Interface swaps in a nanobody against a DUF1617 domain-containing protein

Target, a DUF1617 domain-containing protein from Actinomycetes: MRIMLANQYLQPVAELLTEMPLKASQSRARSKLLTLVTQALARFGEDEYELVAEYAARDDNGAPLLDSDGTFRLANPDQAAEFMTARTRLLESLAEVSGPTYDTHLTDLKTLLDSYDGELSGQTAEAYDVLYDAIEAASGKEHQ

Starting nanobody, numbered sequentially along the chain: EVQLVESGGGLVQAGGSLRLSCVASGITISGVDMAWYRQPPGNERDWVATIMLRGTVQADSVKGRFTVSRDNAKNTLYLQMNSLEPEDTATYYCWDQKRKIWGQGTLVTVSS

Here is the predicted structure of the unmutated complex.
């Protein structure tokens, strides 16, 4: 199993997958994908921290100075635009959502998404579209 | 049809508080970097703060006085401004970093 999602969609896709009310047969395909998305989220979280650590003001021990809610200030206020550009690039970068699963996993996911009749708002509709396109792209490569 | 609309600006005495709102329509702001900027009279637009999925970053000039938050259910970004100073007088704008869209702005005037 290997699909590509931009980092910014990992969390919305995880939320979509978690909230889907599914029969047991479809729930397995969803849950195994959610595991892989969660692993990609962990790597994205590490990349986010590394970016913050590059730009954040530091405490007396040299660690990034973060409030309990993750709020921080820039060590160099003149680098605000540079930080936000670097963050945008990180958010737009493709994450690999991959790992060993089972032979028909992509087919089961496509069938699940094709038959999904839950309500999608603007908040969840984009995540659904992005996930659907990622699964289609992965399925097309397998047939080439 | 995509809009960001700020409100909550007005005249306030030094030491006072205001809460600005930015309502998004036609787009979803959940999980997207959103920011506040301000343009003092006769000056360039200055960054105030950015809210991310996992935290916020703020300018030194507003340290401890301003708090950025969002309500995903209302698709609304907030700026809570406390301990206002005359130097905070500006037009405040919300910014969607992903889509590079500005709001129309809301004027905050802090009298001494």
């Amino acid at each position: 199993m290997r699909i590509m999602l931009a980092n910014q969609y990992l969390q919305p896709v995880a939320e979509l997958l978690t909230e889907m009310p599914l029969k047991a047969s479809q729930s397995r395909a969803r849950s195994k994908l959610l595991t892989l998305v969660t692993q990609a989220l962990a790597r994205f979280g590490e990349d986010e921290y590394e970016l913050v650590a590059e730009y954040a003001a530091r405490d007396d021990n040299g660690a990034p100075l973060l409030d309990s809610d993750g709020t921080f200030r820039l060590a160099n206020p003149d680098q605000a635009a540079e930080f936000m550009t670097a963050r945008t690039r990180l958010l737009e970068s493709l994450a690999e959502v991959s790992g060993p699963t089972y032979d028909t996993h992509l087919t089961d996911l496509k069938t699940l998404l094709d038959s999904y009749d839950g309500e999608l708002s603007g908040q969840t509709a984009e995540a659904y579209d992005v996930l659907y396109d990622a699964i289609e792209a992965a399925s097309g490569k397998e047939h080439q | 049809e995509v809009q960001l609309v700020e409100s909550g600006g007005g005249l306030v005495q030094a030491g006072g508080s205001l809460r600005l709102s930015c309502v998004a329509s036609g787009i979803t702001i959940s999980g997207v970097d959103m920011a506040w900027y301000r343009q003092p009279p006769g000056n360039e637009r200055d960054w105030v703060a950015t809210i991310m999925l996992r935290g916020t970053v703020q300018a030194d000039s507003v340290k401890g006085r301003f708090t950025v938050s969002r309500d995903n259910a209302k698709n609304t970004l907030y700026l809570q401004m406390n301990s206002l100073e005359p130097e905070d007088t500006a037009t405040y704008y919300c910014w969607d970093q992903k889509r590079k869209i500005w709001g129309q702005g809301t004027l905050v005037t802090v009298s001494s």

All structures and effects on binding were a prediction model's presumably reasonable guesses, and none was measured.

1. Status of T50E+G55P: predicted affinity greatly diminished versus the starting design. In the binder's CDR2, T50 had rested against target M84, and G55 had grazed target D69 and G70. The candidate could not be placed reliably on the target. A charge beside methionine or a proline restricting the loop could each have been responsible.

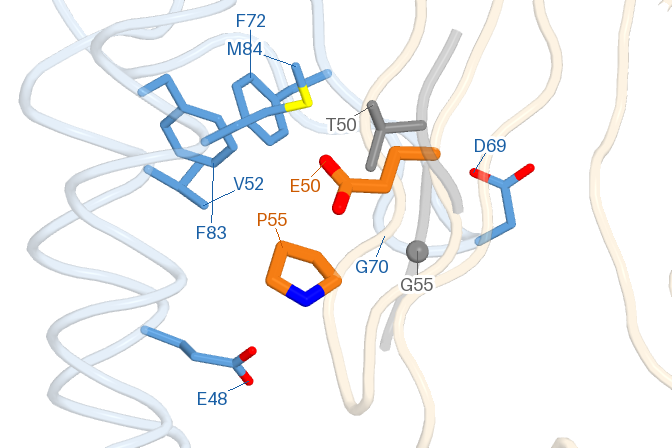
G55P+T50E near target D69, G70, F72 and M84, with old side chains gray, new ones orange and target residues blue. The close-ups each come from a single predicted structure, whose polar contacts are dashed; the text counts only contacts that most of the models share.

2. D33Y+G55E on the binder: predicted binding far down versus the starting design. Binder D33 in CDR1 had lain against target R87 and formed a salt bridge with it, which tyrosine cannot do. No dependable pose emerged. The lost charge pair was a likely cause, though binder E55 may also have been repelled by target D69.

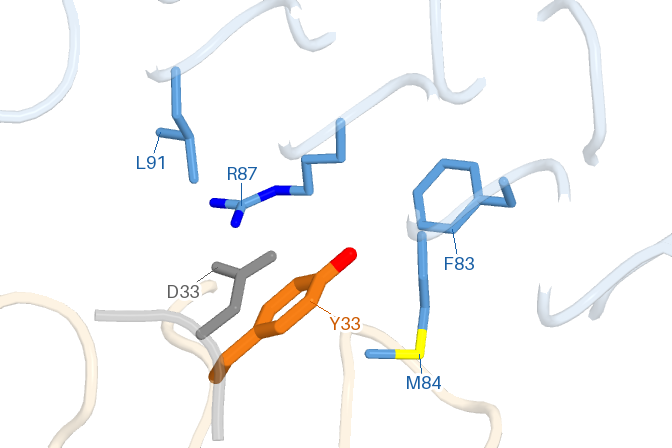
D33Y with target F83, M84, R87 and L91.

3. L53H+T56M left the binder's predicted hold about as it was in the starting design. Binder L53 had touched target Q11, whereas H53 only skimmed target E48 and R87. Binder M56 kept the backbone hydrogen bond to target F72, suggesting that this link did not require threonine. Neither swap was kept.

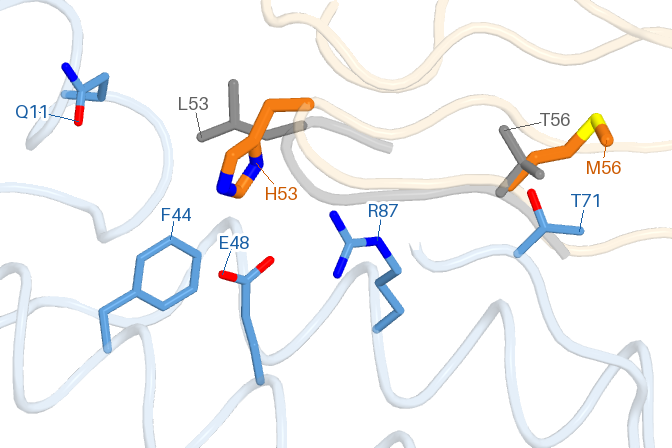
T56M+L53H with target Q11, E48, T71 and R87.

4. Status of R54I+T56S: modelled affinity diminished versus the starting design. The salt bridge from binder R54 in CDR2 to E48 on a target helix became a simple packing contact. Binder S56 kept the hydrogen bonds to target T71 and F72 and added one to G70, so losing the arginine seemed the likelier cost.

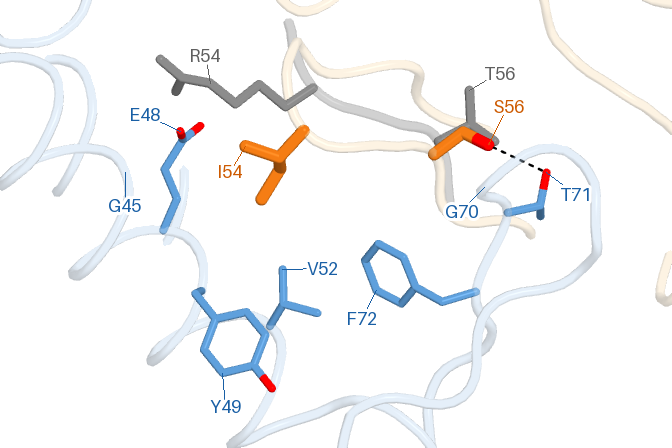
R54I+T56S with target E48, G70, T71 and F72.

5. T28S+K98E on the binder: computed binding roughly flat versus the starting design. Binder S28 still met target Q123. In CDR3, K98E gave up a hydrogen bond to target Y9 and a salt bridge to E126, settling against target Q8 and L91 instead. New contacts, including a hydrogen bond from binder S30 to target E15, may have compensated. The swaps were not kept.

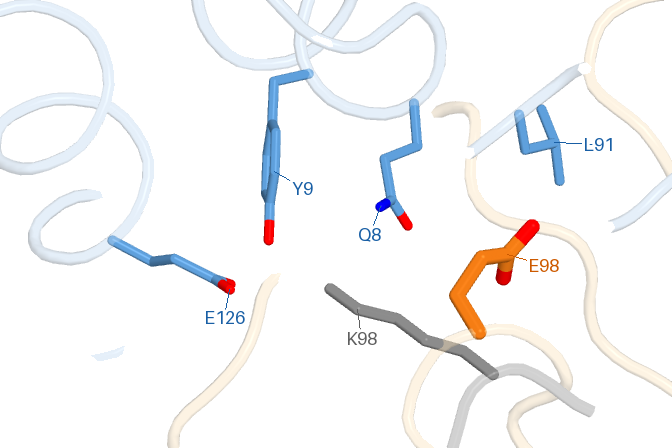
K98E with target Q8, Y9, L91 and E126.

6. L53P+T56I left the binder's predicted hold tighter than in the starting design. Binder P53 lost leucine's contact with target Q11 and only brushed R87. Binder I56 packed against target T71, where threonine had hydrogen bonded, and its backbone paired with target G70 as well as F72. Proline may have steadied CDR2, and β-branched isoleucine suits strand pairing, but neither swap was tested alone. Both were carried forward in the best design so far.

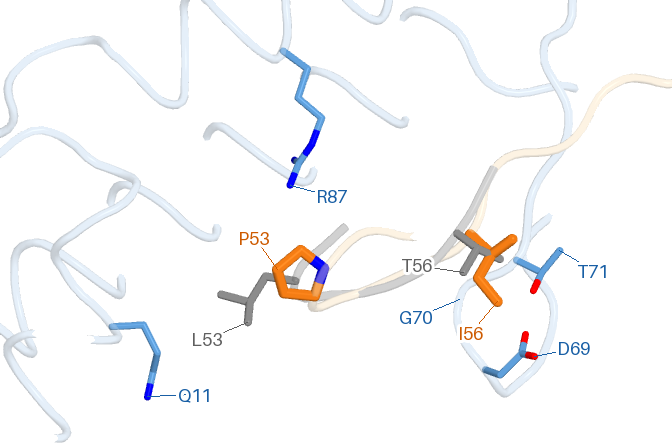
T56I+L53P with target Q11, G70, T71 and R87.

7. Status of G55T+K98Y: expected affinity sharply diminished versus the best design so far. Binder G55 had lightly touched target G70, while binder K98 had leaned on target Y9 and paired with E126. The candidate had no trustworthy pose. Since losing the lysine had been tolerated in candidate 5, suspicion fell on threonine at 55 or on tyrosine's bulk at 98.

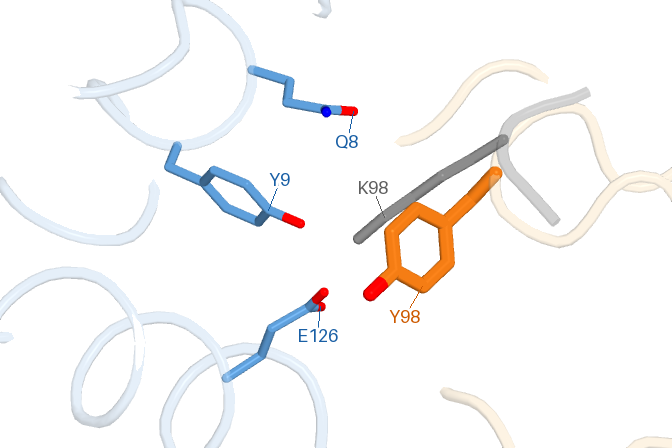
K98Y overlaid on the earlier design's pose, with target Q8, Y9 and E126.

8. M52D+Q97V on the binder: predicted binding steeply down versus the best design so far. Binder M52 had nestled among target F72, F83 and R87, and binder Q97 had hydrogen bonded to target T88. The new complex was too uncertain to read. Burying a short, charged aspartate beside two phenylalanines was probably costly, although the valine could have contributed.

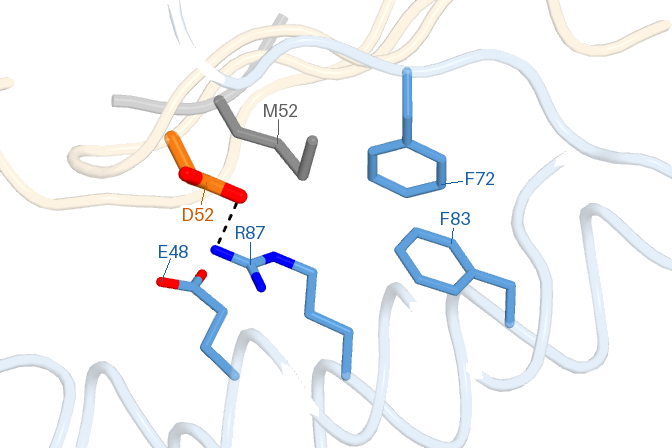
M52D with target E48, F72, F83 and R87.

9. R54V+I56H left the binder's modelled hold much looser than in the best design so far. Valine could not supply binder R54's salt bridge to target E48, and histidine replaced the isoleucine lying against target T71. No reliable placement was found. The result echoed candidate 4, though again the arginine had not changed alone.

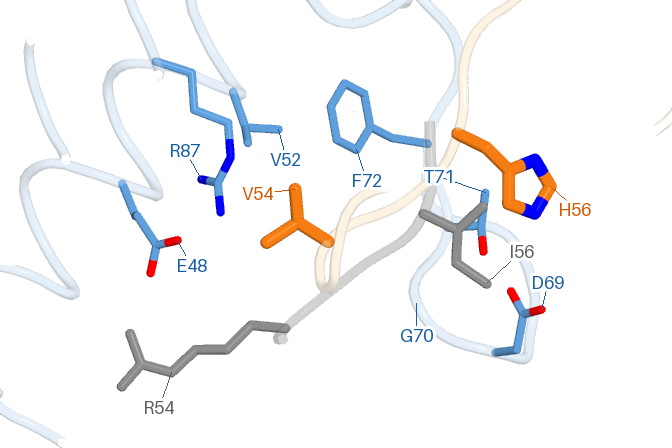
R54V+I56H with target E48, G70, T71 and F72.

10. Status of D33M+M52Y: predicted affinity greatly diminished versus the best design so far. Both original binder residues had contacted target R87, and the candidate found no convincing pose. Methionine removed the charge that had paired with that arginine, while a rigid tyrosine may have fitted poorly where flexible M52 had met target F72 and F83.

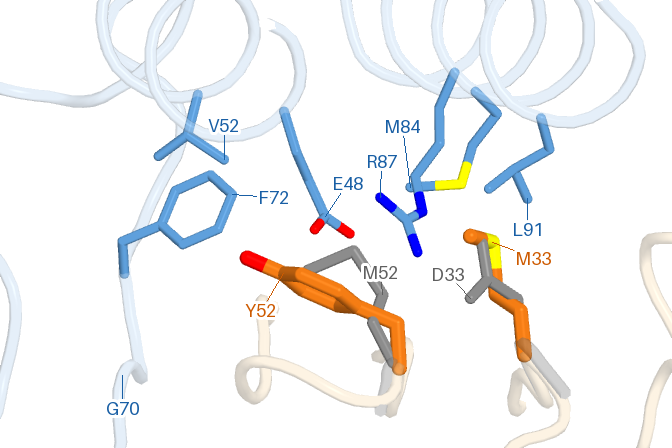
M52Y+D33M overlaid on the earlier design's pose, with target F72, M84 and R87.

11. D33N+I56L on the binder: computed binding far down versus the best design so far. No clear pose remained, although both swaps were conservative. Asparagine has nearly aspartate's shape without its charge, which pointed to the salt bridge with target R87. Leucine's different branching beside target T71 could not be excluded as a cause.

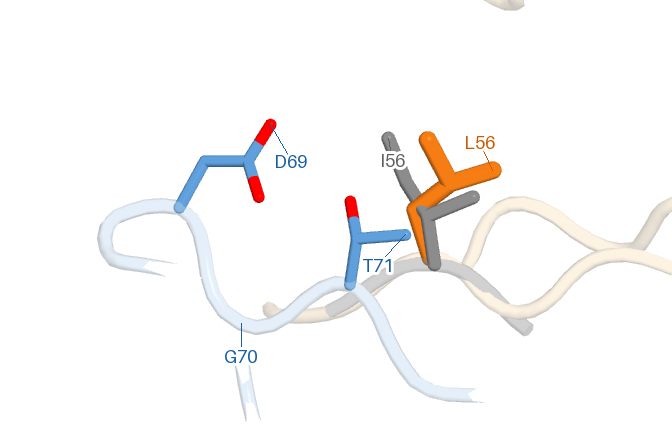
I56L overlaid on the earlier design's pose, with target D69, G70 and T71.

12. G55I+R99T left the binder's expected hold far looser than in the best design so far. Binder G55 and R99 had made only glancing contacts, with target G70 and E126 respectively, and the candidate could not be positioned reliably. The contacts did not explain so large a drop. As in candidate 7, a β-branched residue at 55 may have strained the loop.

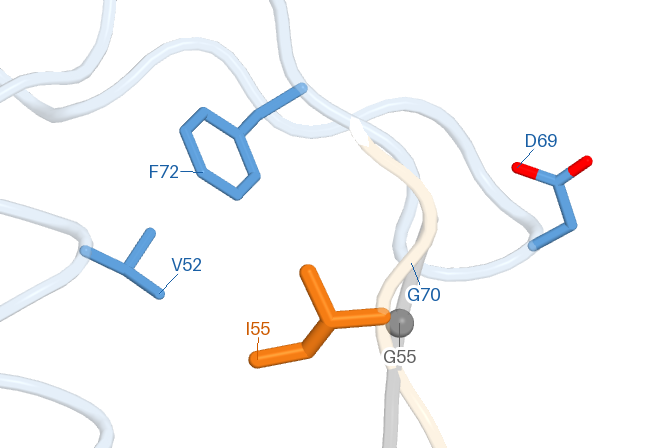
G55I with target V52, D69, G70 and F72.

13. Status of I56R+Q58D: modelled affinity diminished versus the best design so far. Binder R56 gained a salt bridge to target D69 but lost the backbone bonds to G70 and F72. Binder Q58 had also paired with the backbone of target F72, whereas D58 made no lasting contact. The salt bridge from binder D60 to target R73 disappeared, and one formed from binder K100 to target E92. The new charge pairs apparently could not make up for the lost strand pairing.

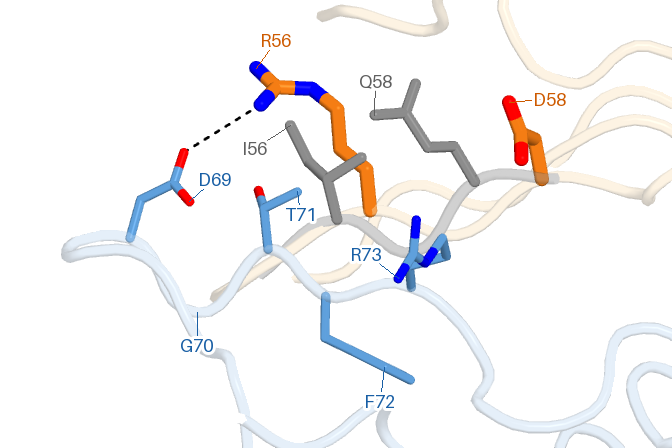
I56R+Q58D with target D69, G70, T71, F72 and R73.

14. G55Y+V57A on the binder: predicted binding far up versus the best design so far. Where glycine had scarcely reached target G70, binder Y55 packed against target E48, V52, L66, G70 and F72. Binder A57 kept valine's contact with target F72 but lost L74, and binder Q97 came to rest on target M84. The ring filling a largely nonpolar space between helix and strand was the likeliest explanation, though the smaller alanine may have helped. Both swaps were carried forward.

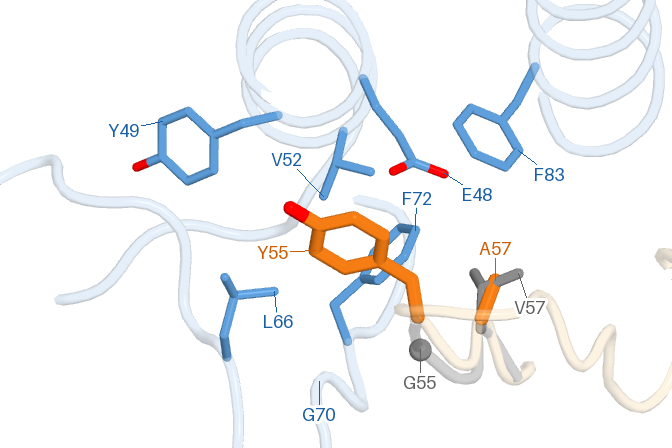
G55Y+V57A with target E48, V52, L66, G70 and F72.

15. G31Y+Q97N left the binder's computed hold about as it was in the best design so far. In CDR1, G31 had only grazed target Q123, while Y31 spread over target Q11, P12, E15 and Q123 and hydrogen bonded to E15. Binder N97 traded contact with target M84 for a hydrogen bond to T88. The added contacts brought no evident net gain, and neither swap was kept.

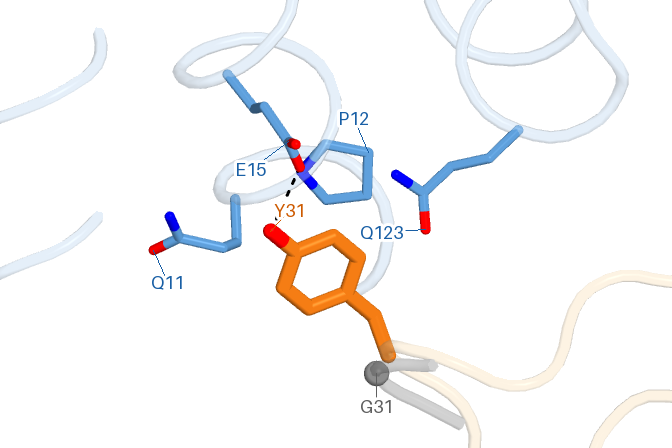
G31Y with target Q11, P12, E15 and Q123.

16. Status of T28W+T50H: predicted affinity roughly retained from the best design so far. Binder W28 reached the target only faintly, at G122 and Q123, much as threonine had at Q123. Binder H50 preserved the contact with target M84, suggesting room there for a larger side chain. The candidate was set aside.

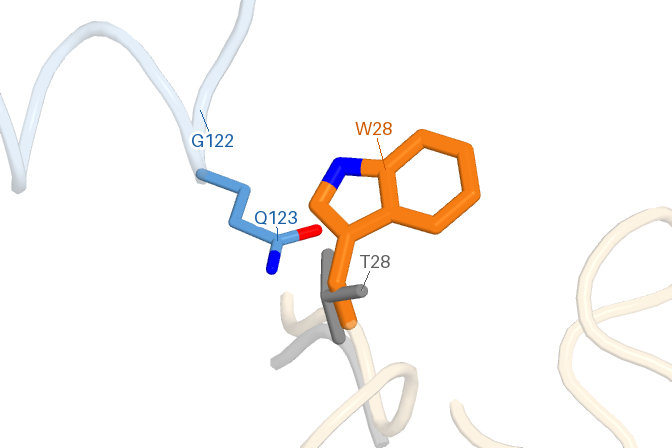
T28W with target G122 and Q123.

17. R54L+Y55L on the binder: modelled binding down versus the best design so far. Binder L54 lost the salt bridge to target E48 and merely brushed D69 and G70. Binder L55 still met target E48, G70 and F72 but fell short of V52 and L66. Both the missing charge and the reduced packing plausibly contributed.

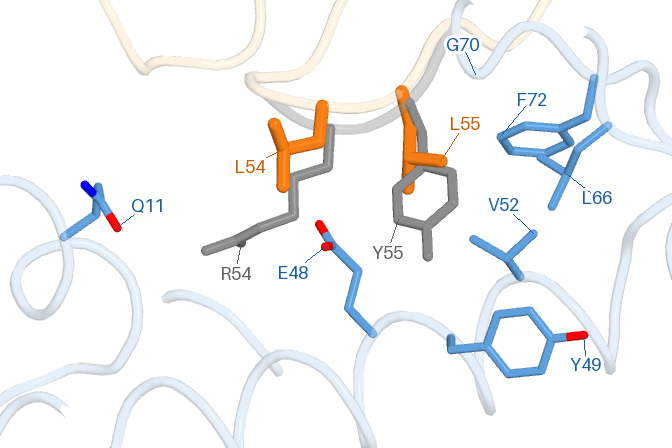
Y55L+R54L with target E48, V52, L66, G70 and F72.

18. S30G+R99G left the binder's predicted hold essentially as it was in the best design so far. Binder position 30 stayed in marginal contact with target Q123, and binder position 99 lost its faint contact with target E126. Neither side chain appeared to contribute much, and the swaps were not kept.

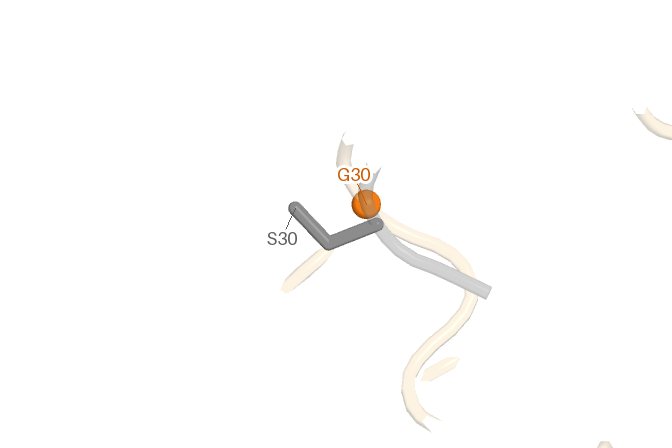
S30G, with no target residue close enough to be drawn.

The best design overall was candidate 14, which carried L53P+G55Y+T56I+V57A. Its interface was modelled with confidence, and it was predicted to bind far better than the starting design.

Final sequence: EVQLVESGGGLVQAGGSLRLSCVASGITISGVDMAWYRQPPGNERDWVATIMPRYIAQADSVKGRFTVSRDNAKNTLYLQMNSLEPEDTATYYCWDQKRKIWGQGTLVTVSS

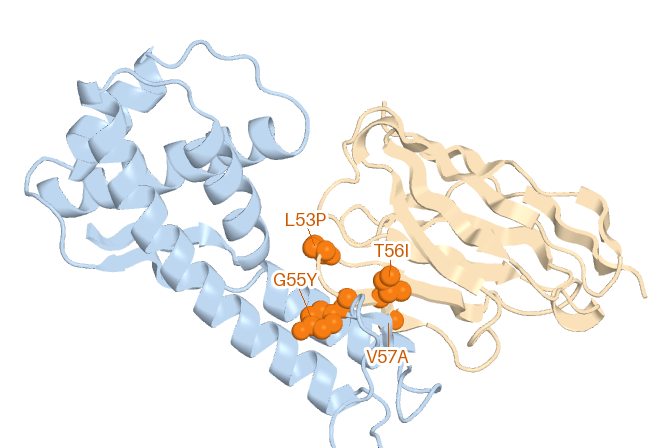
The whole final complex, with the target pale blue, the binder pale orange and the side chains of L53P+G55Y+T56I+V57A as orange spheres.

The predictions favored a binder whose CDR2 ran along the target strand from G70 to F72, with backbone hydrogen bonds from binder positions 56 and 58. Isoleucine at 56 did well together with proline at 53. The largest gain came with tyrosine at 55, reaching target V52, L66 and F72, together with a small alanine at 57. Around this segment, the favored design kept a flexible, nonpolar M52 against target F72 and F83, and framework W47 against target L74 and A80, though W47 was never varied. The predictions also favored two charge pairs: an acidic residue at binder 33 for target R87, and arginine at binder 54 for target E48.

Every candidate that replaced binder D33, M52 or R54 was predicted to bind less well, as was the one that exchanged strand pairing for new salt bridges. Proline, glutamate, threonine and isoleucine at binder 55 all appeared in candidates with large predicted losses. Because swaps always came in pairs, these choices to avoid remained inferences. Binder positions 28, 30, 31, 50, 97, 98 and 99 each tolerated at least one swap without a predicted gain, so the predictions favored filling the space beside target F72, with the backbone pairing and both salt bridges intact, over adding bulk at the rim.